# Binding a patch of nonpolar and acidic residues on thymidylate kinase

This site on thymidylate kinase mixes nonpolar side chains with aspartates and glutamates. A binder has to cover the greasy parts while leaving nearby carboxylates either hydrated or paired with a polar partner.

Target sequence: MNIIVEGPDNARKSTLIKFLEPHLGRSIIHNTVDKDAESVLVKQAKENALEGNSIYDRSAVISEYIYCMVLQRAPVIDIDIYSVAELVDNSITIFCLPPVTECLKTTKDEMPGVVENLQAIYDAYDKMVDELSCMGKQFFVFDWTIDSQEEVLEYINERIMKEWKK

Starting minibinder, 75 residues: GLEGMSADELLARFDTLRKEPHGDSAAIVAVGEQLADRFPDRLDDWLAENAGELTVRDRNWARRATKRVWERRAQ

The predicted pose of the binder on its target:
């Protein structure tokens, strides 16, 4: 069962993955949000659906769903909320969602247009997470301001134990 | 402060803060800690009564608050 770490920029996804890697001993696979790399997006989306034991830094399925909605562009792959839900059913998914103000006050100066896009992307992730919850899907929402990385590891281990007992 | 609030006042404040757009997680958890520490049965009842309306983030805030109380007491 693959582990997926997803969320907006500046939500400390990379820091969490660096913690998880040595504790889990899994390979890290980075997915892209590059809209100009159609063949890469299709390949990555297919790989997301495969049984595996990797840690995904983003999911082509989840990120494409979010960015198409926010940027109002046609998706490269046929994706809707049910595609995302199916992926979440077959993986251990961590959504990194601290308060949006933490995402906005990173080390970079932000121009008004960039700030608005970051806000819209964050809101899309937040809306998607609520929708998945309403559909009864299981995942962890990691807010680094109140949660520990050890708590994420505990969740992952619980999910592995549940899957093993099926 | 929060230490002087009744269970009803703390529950109302938790409900208000959780509904604010992009809420302050630390503030929400602080209210939850008071509930978990002083009125754990009221918190449990409230969570059950509102289960259909609570988001995953709402449940995470309550869970984290409860865990912090347990960690503090386990010393």
């Amino acid at each position: 069962m693959n582990i997926i770490v997803e969320g907006p920029d500046n939500a400390r996804k990379s820091t969490l993955i660096k913690f998880l890697e040595p504790h889990l001993g899994r390979s890290i696979i980075h997915n892209t949000v590059d809209k100009d790399a159609e063949s890469v997006l299709v390949k990555q989306a297919k790989e997301n659906a495969l049984e595996g034991n990797s840690i995904y830094d983003r999911s082509a399925v989840i990120s494409e769903y979010i960015y198409c909605m926010v940027l109002q562009r046609a998706p490269v792959i046929d994706i809707d909320i049910y595609s995302v839900a199916e992926l979440v059913d077959n993986s251990i998914t961590i959504f990194c969602l601290p308060p949006v103000t933490e995402c906005l006050k990173t080390t970079k100066d932000e121009m008004p247009g960039v700030v608005e896009n970051l806000q819209a992307i964050y809101d899309a992730y937040d809306k998607m997470v609520d929708e998945l919850s309403c559909m009864g899907k299981q995942f962890f929402v990691f807010d680094w301001t109140i949660d520990s990385q050890e708590e994420v590891l505990e969740y992952i281990n619980e999910r592995i134990m549940k899957e093993w007992k099926k | 402060g929060l230490e002087g609030m009744s269970a009803d006042e703390l529950l109302a404040r938790f409900d208000t803060l959780r509904k604010e757009p992009h809420g302050d997680s630390a503030a929400i958890v602080a209210v939850g800690e008071q509930l978990a520490d002083r009125f754990p049965d009221r918190l449990d009842d409230w969570l059950a009564e509102n289960a259909g309306e609570l988001t995953v983030r709402d449940r995470n805030w309550a869970r984290r608050a409860t865990k912090r109380v347990w960690e503090r007491r386990a010393q």

All structures and outcomes here come from computer prediction, with nothing measured at the bench. Each trial makes one or more replacements in the reference, meaning the best design so far.

## 1. T55I, R57Y and R59L

Binder Thr55, in a loop, rests against target Asp130. On binder helix 4, Arg57 and Arg59 hydrogen-bond to target Tyr122 and Ser133, respectively. Predicted affinity decreases, and the variant has no reliable placement. Losing both arginines beside an acidic surface may be responsible, but the replacements cannot be judged separately.

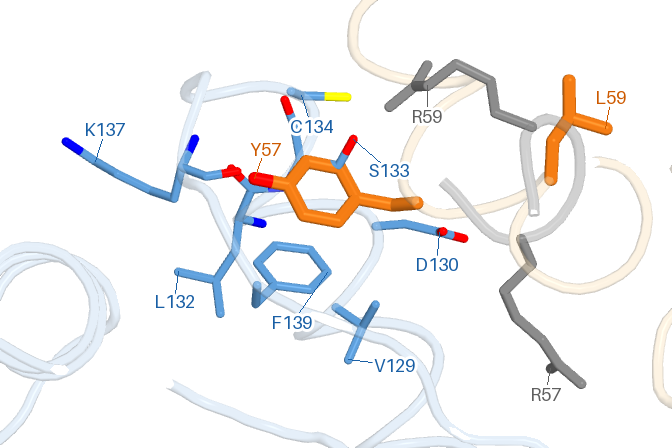
R57Y and R59L overlaid on the reference pose near target Asp130, Ser133 and Phe139, with old side chains gray, new ones orange and target residues blue. In every panel, a dashed line is a polar contact in that particular model; the discussion ignores those that don't recur across predictions.

## 2. N60S

Asn60, on binder helix 4, only grazes target Val141. The serine variant underperforms in silico, and its binding geometry is uncertain. Such a marginal original contact does not explain the loss.

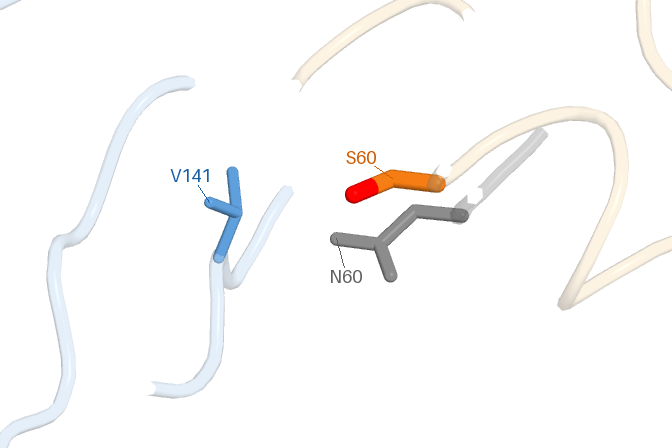
N60S beside target Val141.

## 3. T55Y

The binder's loop residue Thr55, lying against target Asp130, now changes alone. The result is a poorer predicted binder without a dependable pose. An aromatic ring may be too bulky beside that carboxylate.

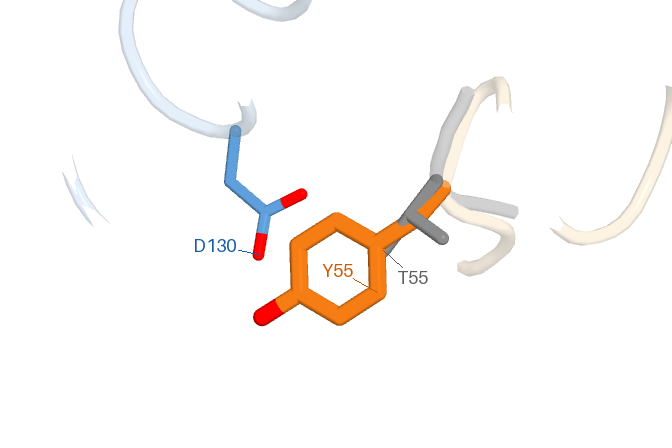
T55Y overlaid on the reference pose beside target Asp130.

## 4. R64K

Arg64, on binder helix 4, leans on target Ile146 and forms a salt bridge with Glu151. Predicted affinity increases sharply, and this variant becomes the reference.

Lys64 keeps both interactions, adds a hydrogen bond to the Ile146 backbone, and both touches and pairs with target Asp147. Binder Arg57 also gains a hydrogen bond to the target's Leu97 backbone. Since the charge is unchanged, lysine's compact ammonium group may simply fit here better than arginine's broad guanidinium.

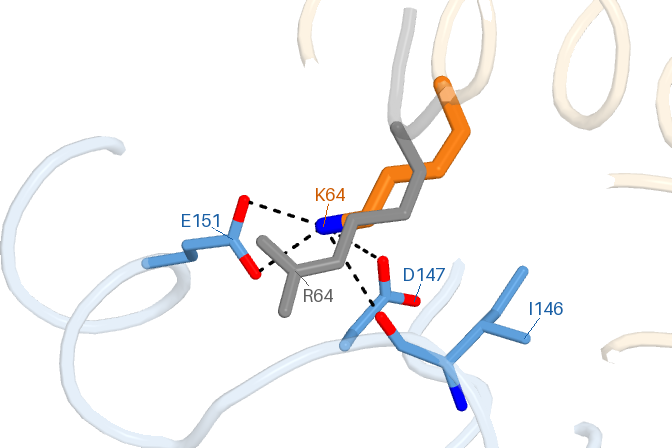
R64K among target Ile146, Asp147 and Glu151.

## 5. S25N

On binder helix 2, Ser25 hydrogen-bonds to target Asp143 and nestles against Ile146. Asparagine makes a much poorer predicted binder, which cannot be placed with confidence. It is still polar, but may be too long to reproduce serine's hydrogen bond.

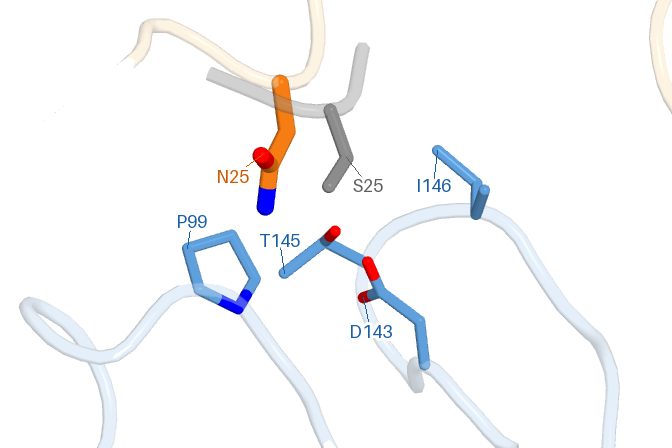
S25N overlaid on the reference pose near target Asp143, Thr145 and Ile146.

## 6. R57V, K64L and K67R

Binder Arg57 hydrogen-bonds to target Tyr122 and the Leu97 backbone, and pairs with Asp126. Binder Lys64 engages target Ile146, Asp147 and Glu151, sharing that glutamate with binder Lys67.

This combination underperforms badly in silico and yields no trustworthy complex. Valine and leucine cannot form the salt bridges they replace, a plausible cause, though the individual effects are unresolved.

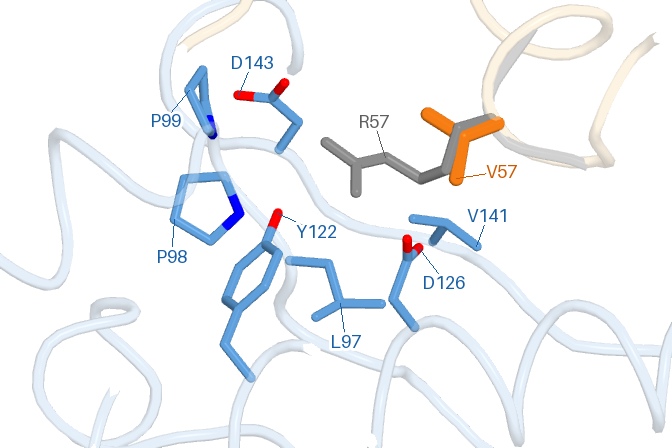
R57V overlaid on the reference pose near target Leu97, Tyr122 and Asp126.

## 7. G23W, S25I and V56F

Binder Gly23, in a loop, brushes target Pro99, while binder Ser25 meets Asp143 and Ile146. On binder helix 4, Val56 covers target Val129, Ser133 and Phe139, and its backbone hydrogen-bonds to Asp130.

Predicted affinity decreases steeply, leaving the new contacts uncertain. Removing the serine hydroxyl or crowding the loop could be to blame, but a joint result does not condemn each replacement.

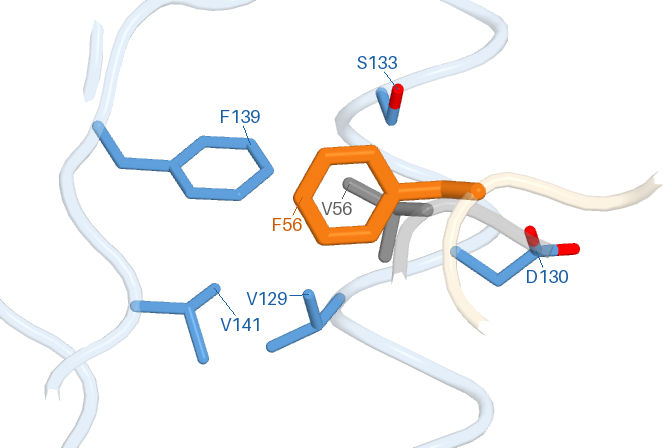
V56F near target Val129, Ser133, Phe139 and Val141.

## 8. V56F, R68K and W70A

All three positions lie on binder helix 4. Val56 sits against target Val129, Ser133 and Phe139, Arg68 hydrogen-bonds to the target's Ile146 backbone, and Trp70 has no consistent partner on the target. The variant outperforms the reference in silico, so all three replacements carry forward.

Phe56 keeps valine's contacts and also reaches target Val141. Lys68 preserves the backbone bond, and Ala70 still makes no lasting contact. Binder Ser25 picks up target Pro99, while binder Lys64 trades its Ile146 and Glu151 interactions for a hydrogen bond to the Val141 backbone. Fuller coverage of the nonpolar patch is a reasonable explanation, although F56 is not isolated from the other changes.

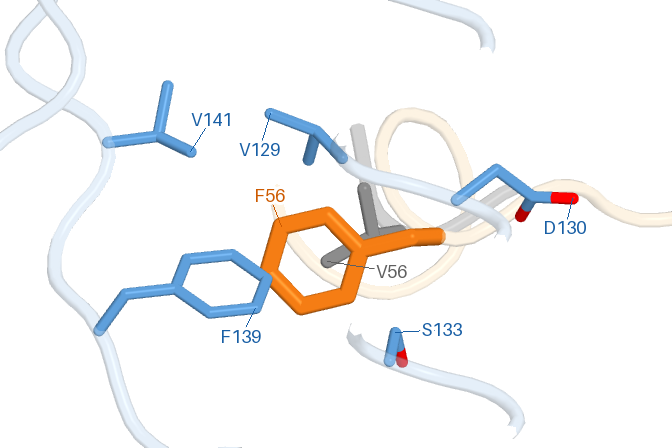
V56F with target Val129, Ser133, Phe139 and Val141.

## 9. R57K

In the new reference, binder Arg57 hydrogen-bonds to the target's Leu97 backbone and pairs with Asp126. Predicted affinity is essentially unchanged, so arginine stays. Lysine retains the salt bridge and bonds to target Tyr122 in place of Leu97, suggesting that positive charge matters more here than the exact hydrogen-bond partner.

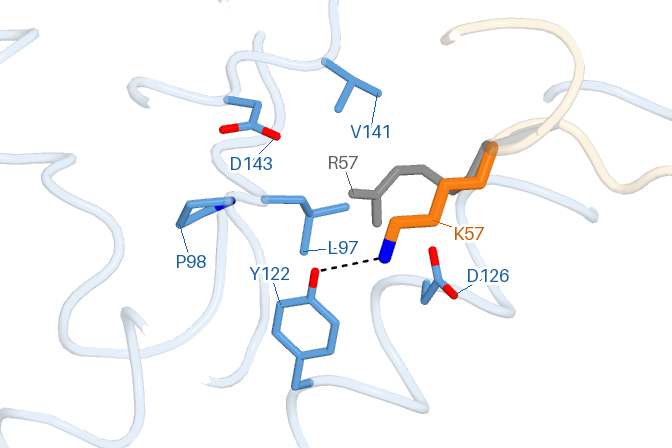
R57K near target Leu97, Tyr122 and Asp126.

## 10. N60D

Binder Asn60, in glancing contact with target Val141, becomes its similarly shaped acidic counterpart. This is a better predicted binder and takes over as the reference.

Asp60 itself still only skims Val141. Elsewhere, binder Arg57 now lies against that valine, and binder Ser25 gains a hydrogen bond to target Thr145 while leaving Pro99. The benefit may be indirect, perhaps through positioning nearby basic side chains, since Asp60's own contact does not account for it.

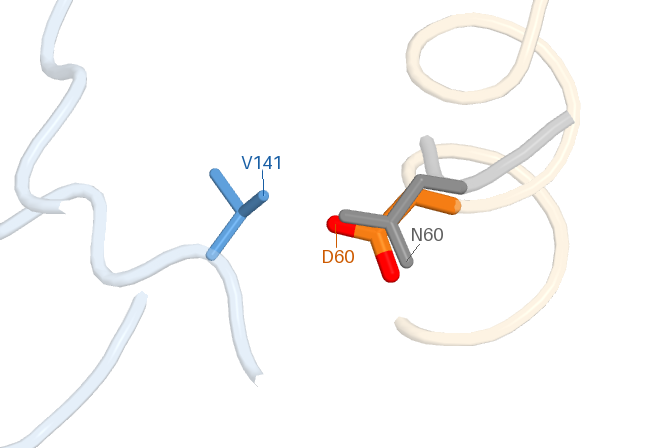
N60D beside target Val141.

## 11. K64I

Binder Lys64 donates a hydrogen bond to the target's Val141 backbone and forms a salt bridge with Asp147. With isoleucine, predicted affinity decreases greatly.

Ile64 touches only target Ile146. Binder Ser25, Lys67 and Lys68 also lose their polar links to target Thr145, Glu154 and Ile146, respectively. The lysine apparently helps hold a wider network that nonpolar contact cannot sustain.

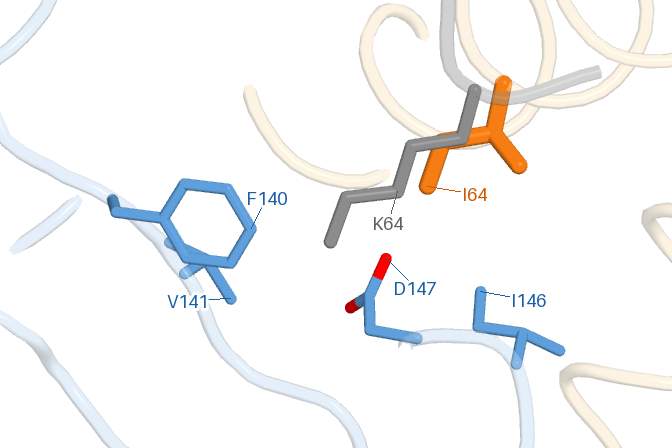
K64I near target Val141, Ile146 and Asp147.

## 12. A26G, F56A and R57I

Ala26, on binder helix 2, lightly contacts target Ile146. Binder Phe56 covers target Val129, Ser133, Phe139 and Val141, while binder Arg57 engages Leu97, Asp126 and Val141.

The variant is a far poorer predicted binder, with no well-defined placement. Losing the ring, losing the salt bridge and loosening a helix with glycine could each contribute.

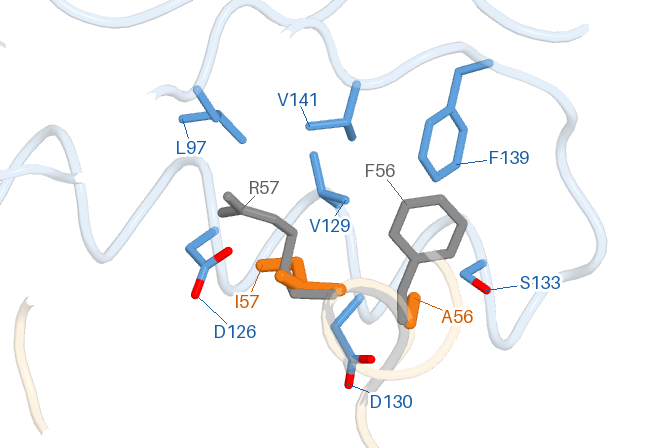
F56A and R57I overlaid on the reference pose near target Asp126, Val129, Phe139 and Val141.

## 13. H22G, F56Y and R63E

The binder's loop residue His22 lies against target Val100 and Thr101. On binder helix 4, Phe56 occupies the nonpolar patch and Arg63 just reaches target Phe140. The variant performs about equally in silico, and the reference stands.

Gly22 makes only faint contacts, and Glu63 has no steady ones. Tyr56 hydrogen-bonds to target Asp126 and keeps Val129 and Val141, but leaves Ser133 and Phe139. Binder Ser25 loses target Thr145, and binder Arg57 loses Val141. Gains and losses may cancel, or these contacts may matter little.

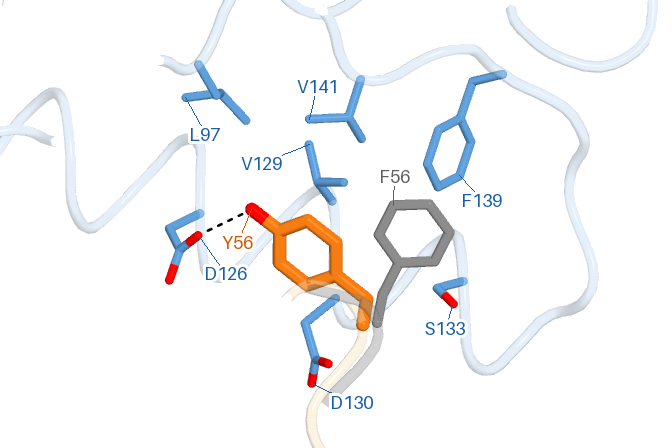
F56Y near target Asp126, Val129, Asp130 and Val141.

## 14. T55S, F56Y and K67R

Binder Thr55 now only brushes target Asp130, Phe56 covers the nonpolar patch, and Lys67 pairs with target Glu154. Together, the replacements underperform in silico.

Ser55 and Tyr56 retain their predecessors' contacts, and Arg67 pairs with target Glu151 as well as Glu154. The contacts do not explain the decline, a reminder that an extra modelled salt bridge guarantees nothing.

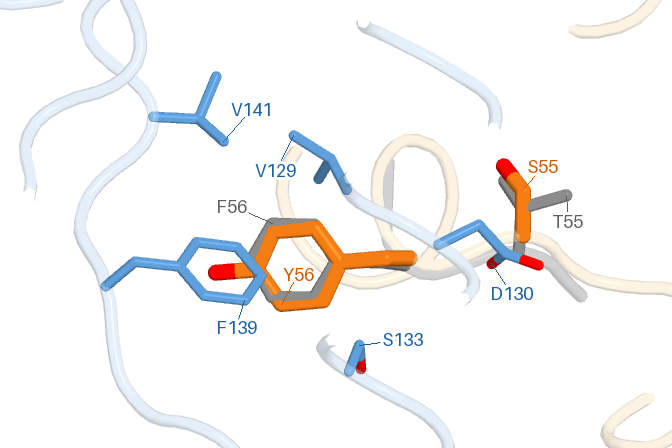
F56Y and T55S near target Val129, Asp130 and Phe139.

## 15. K64R

Binder Lys64, linked to target Asp147 and the Val141 backbone, returns to arginine. A large decrease in predicted affinity follows.

Arg64 keeps both links and even adds contact with target Ile146, so no missing partner accounts for the loss. The result agrees with trial 4, however, and may reflect strain in accommodating the larger charged group.

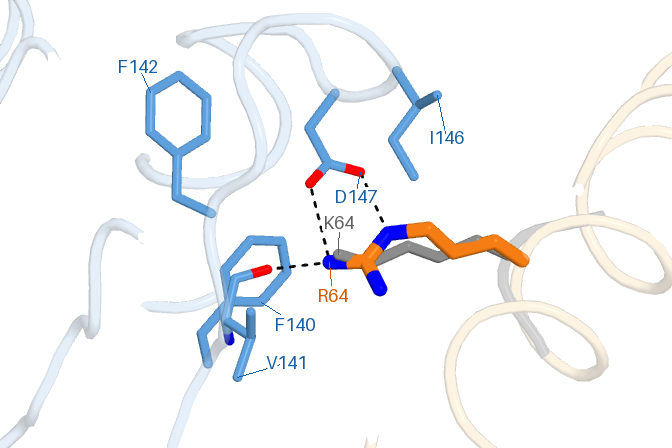
K64R near target Val141, Ile146 and Asp147.

## 16. S25W

Binder Ser25 hydrogen-bonds to target Asp143 and Thr145 while touching Ile146. Tryptophan underperforms by a wide margin in silico.

Trp25 gives up those interactions and rests on target Pro99, and binder His22 loses contact with target Thr101. As with asparagine, the side chain probably outgrows a space suited to a small hydroxyl.

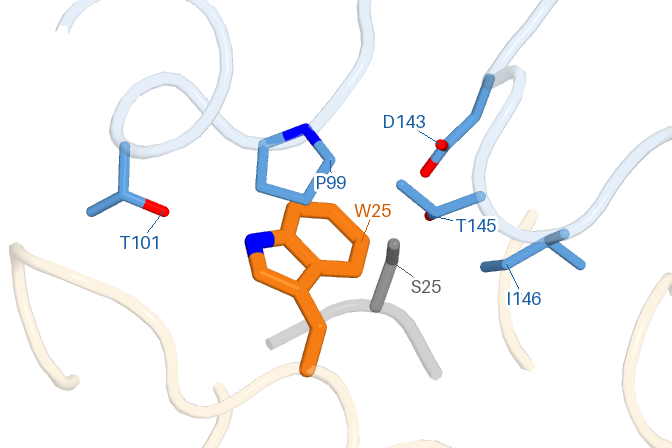
S25W near target Pro99, Thr101, Asp143 and Thr145.

## What this target wants from a binder

The best design is the one from trial 10, carrying V56F, N60D, R64K, R68K and W70A. It is a far better predicted binder than the start, with a confidently modelled interface.

Final sequence: GLEGMSADELLARFDTLRKEPHGDSAAIVAVGEQLADRFPDRLDDWLAENAGELTFRDRDWARKATKKVAERRAQ

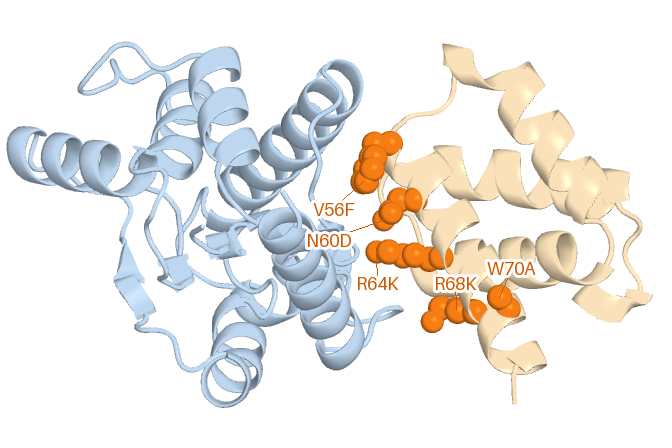
The final complex, with the target pale blue, the binder pale orange and side chains that differ from the start as orange spheres.

The predictions most clearly favor lysine at binder position 64, facing target Asp147 and the Val141 backbone, and serine at 25, beside target Asp143, Thr145 and Ile146. They also prefer aspartate to asparagine or serine at 60, despite little direct contact.

At binder position 57, either arginine or lysine serves opposite target Asp126. Phenylalanine at 56 appears to suit the patch of target Val129, Phe139 and Val141, though that evidence comes from combined replacements. Binder His22, Val29, Arg59, Lys67 and Lys68 supply further contacts whose individual value is untested.

The predictions argue against enlarging Ser25, putting tyrosine at 55, or exchanging Lys64 for either a nonpolar residue or arginine. Every combination that removes the charge at 57 also fares worse. Overall, they favor nonpolar coverage bordered by polar and positive side chains whose size fits as well as their chemistry.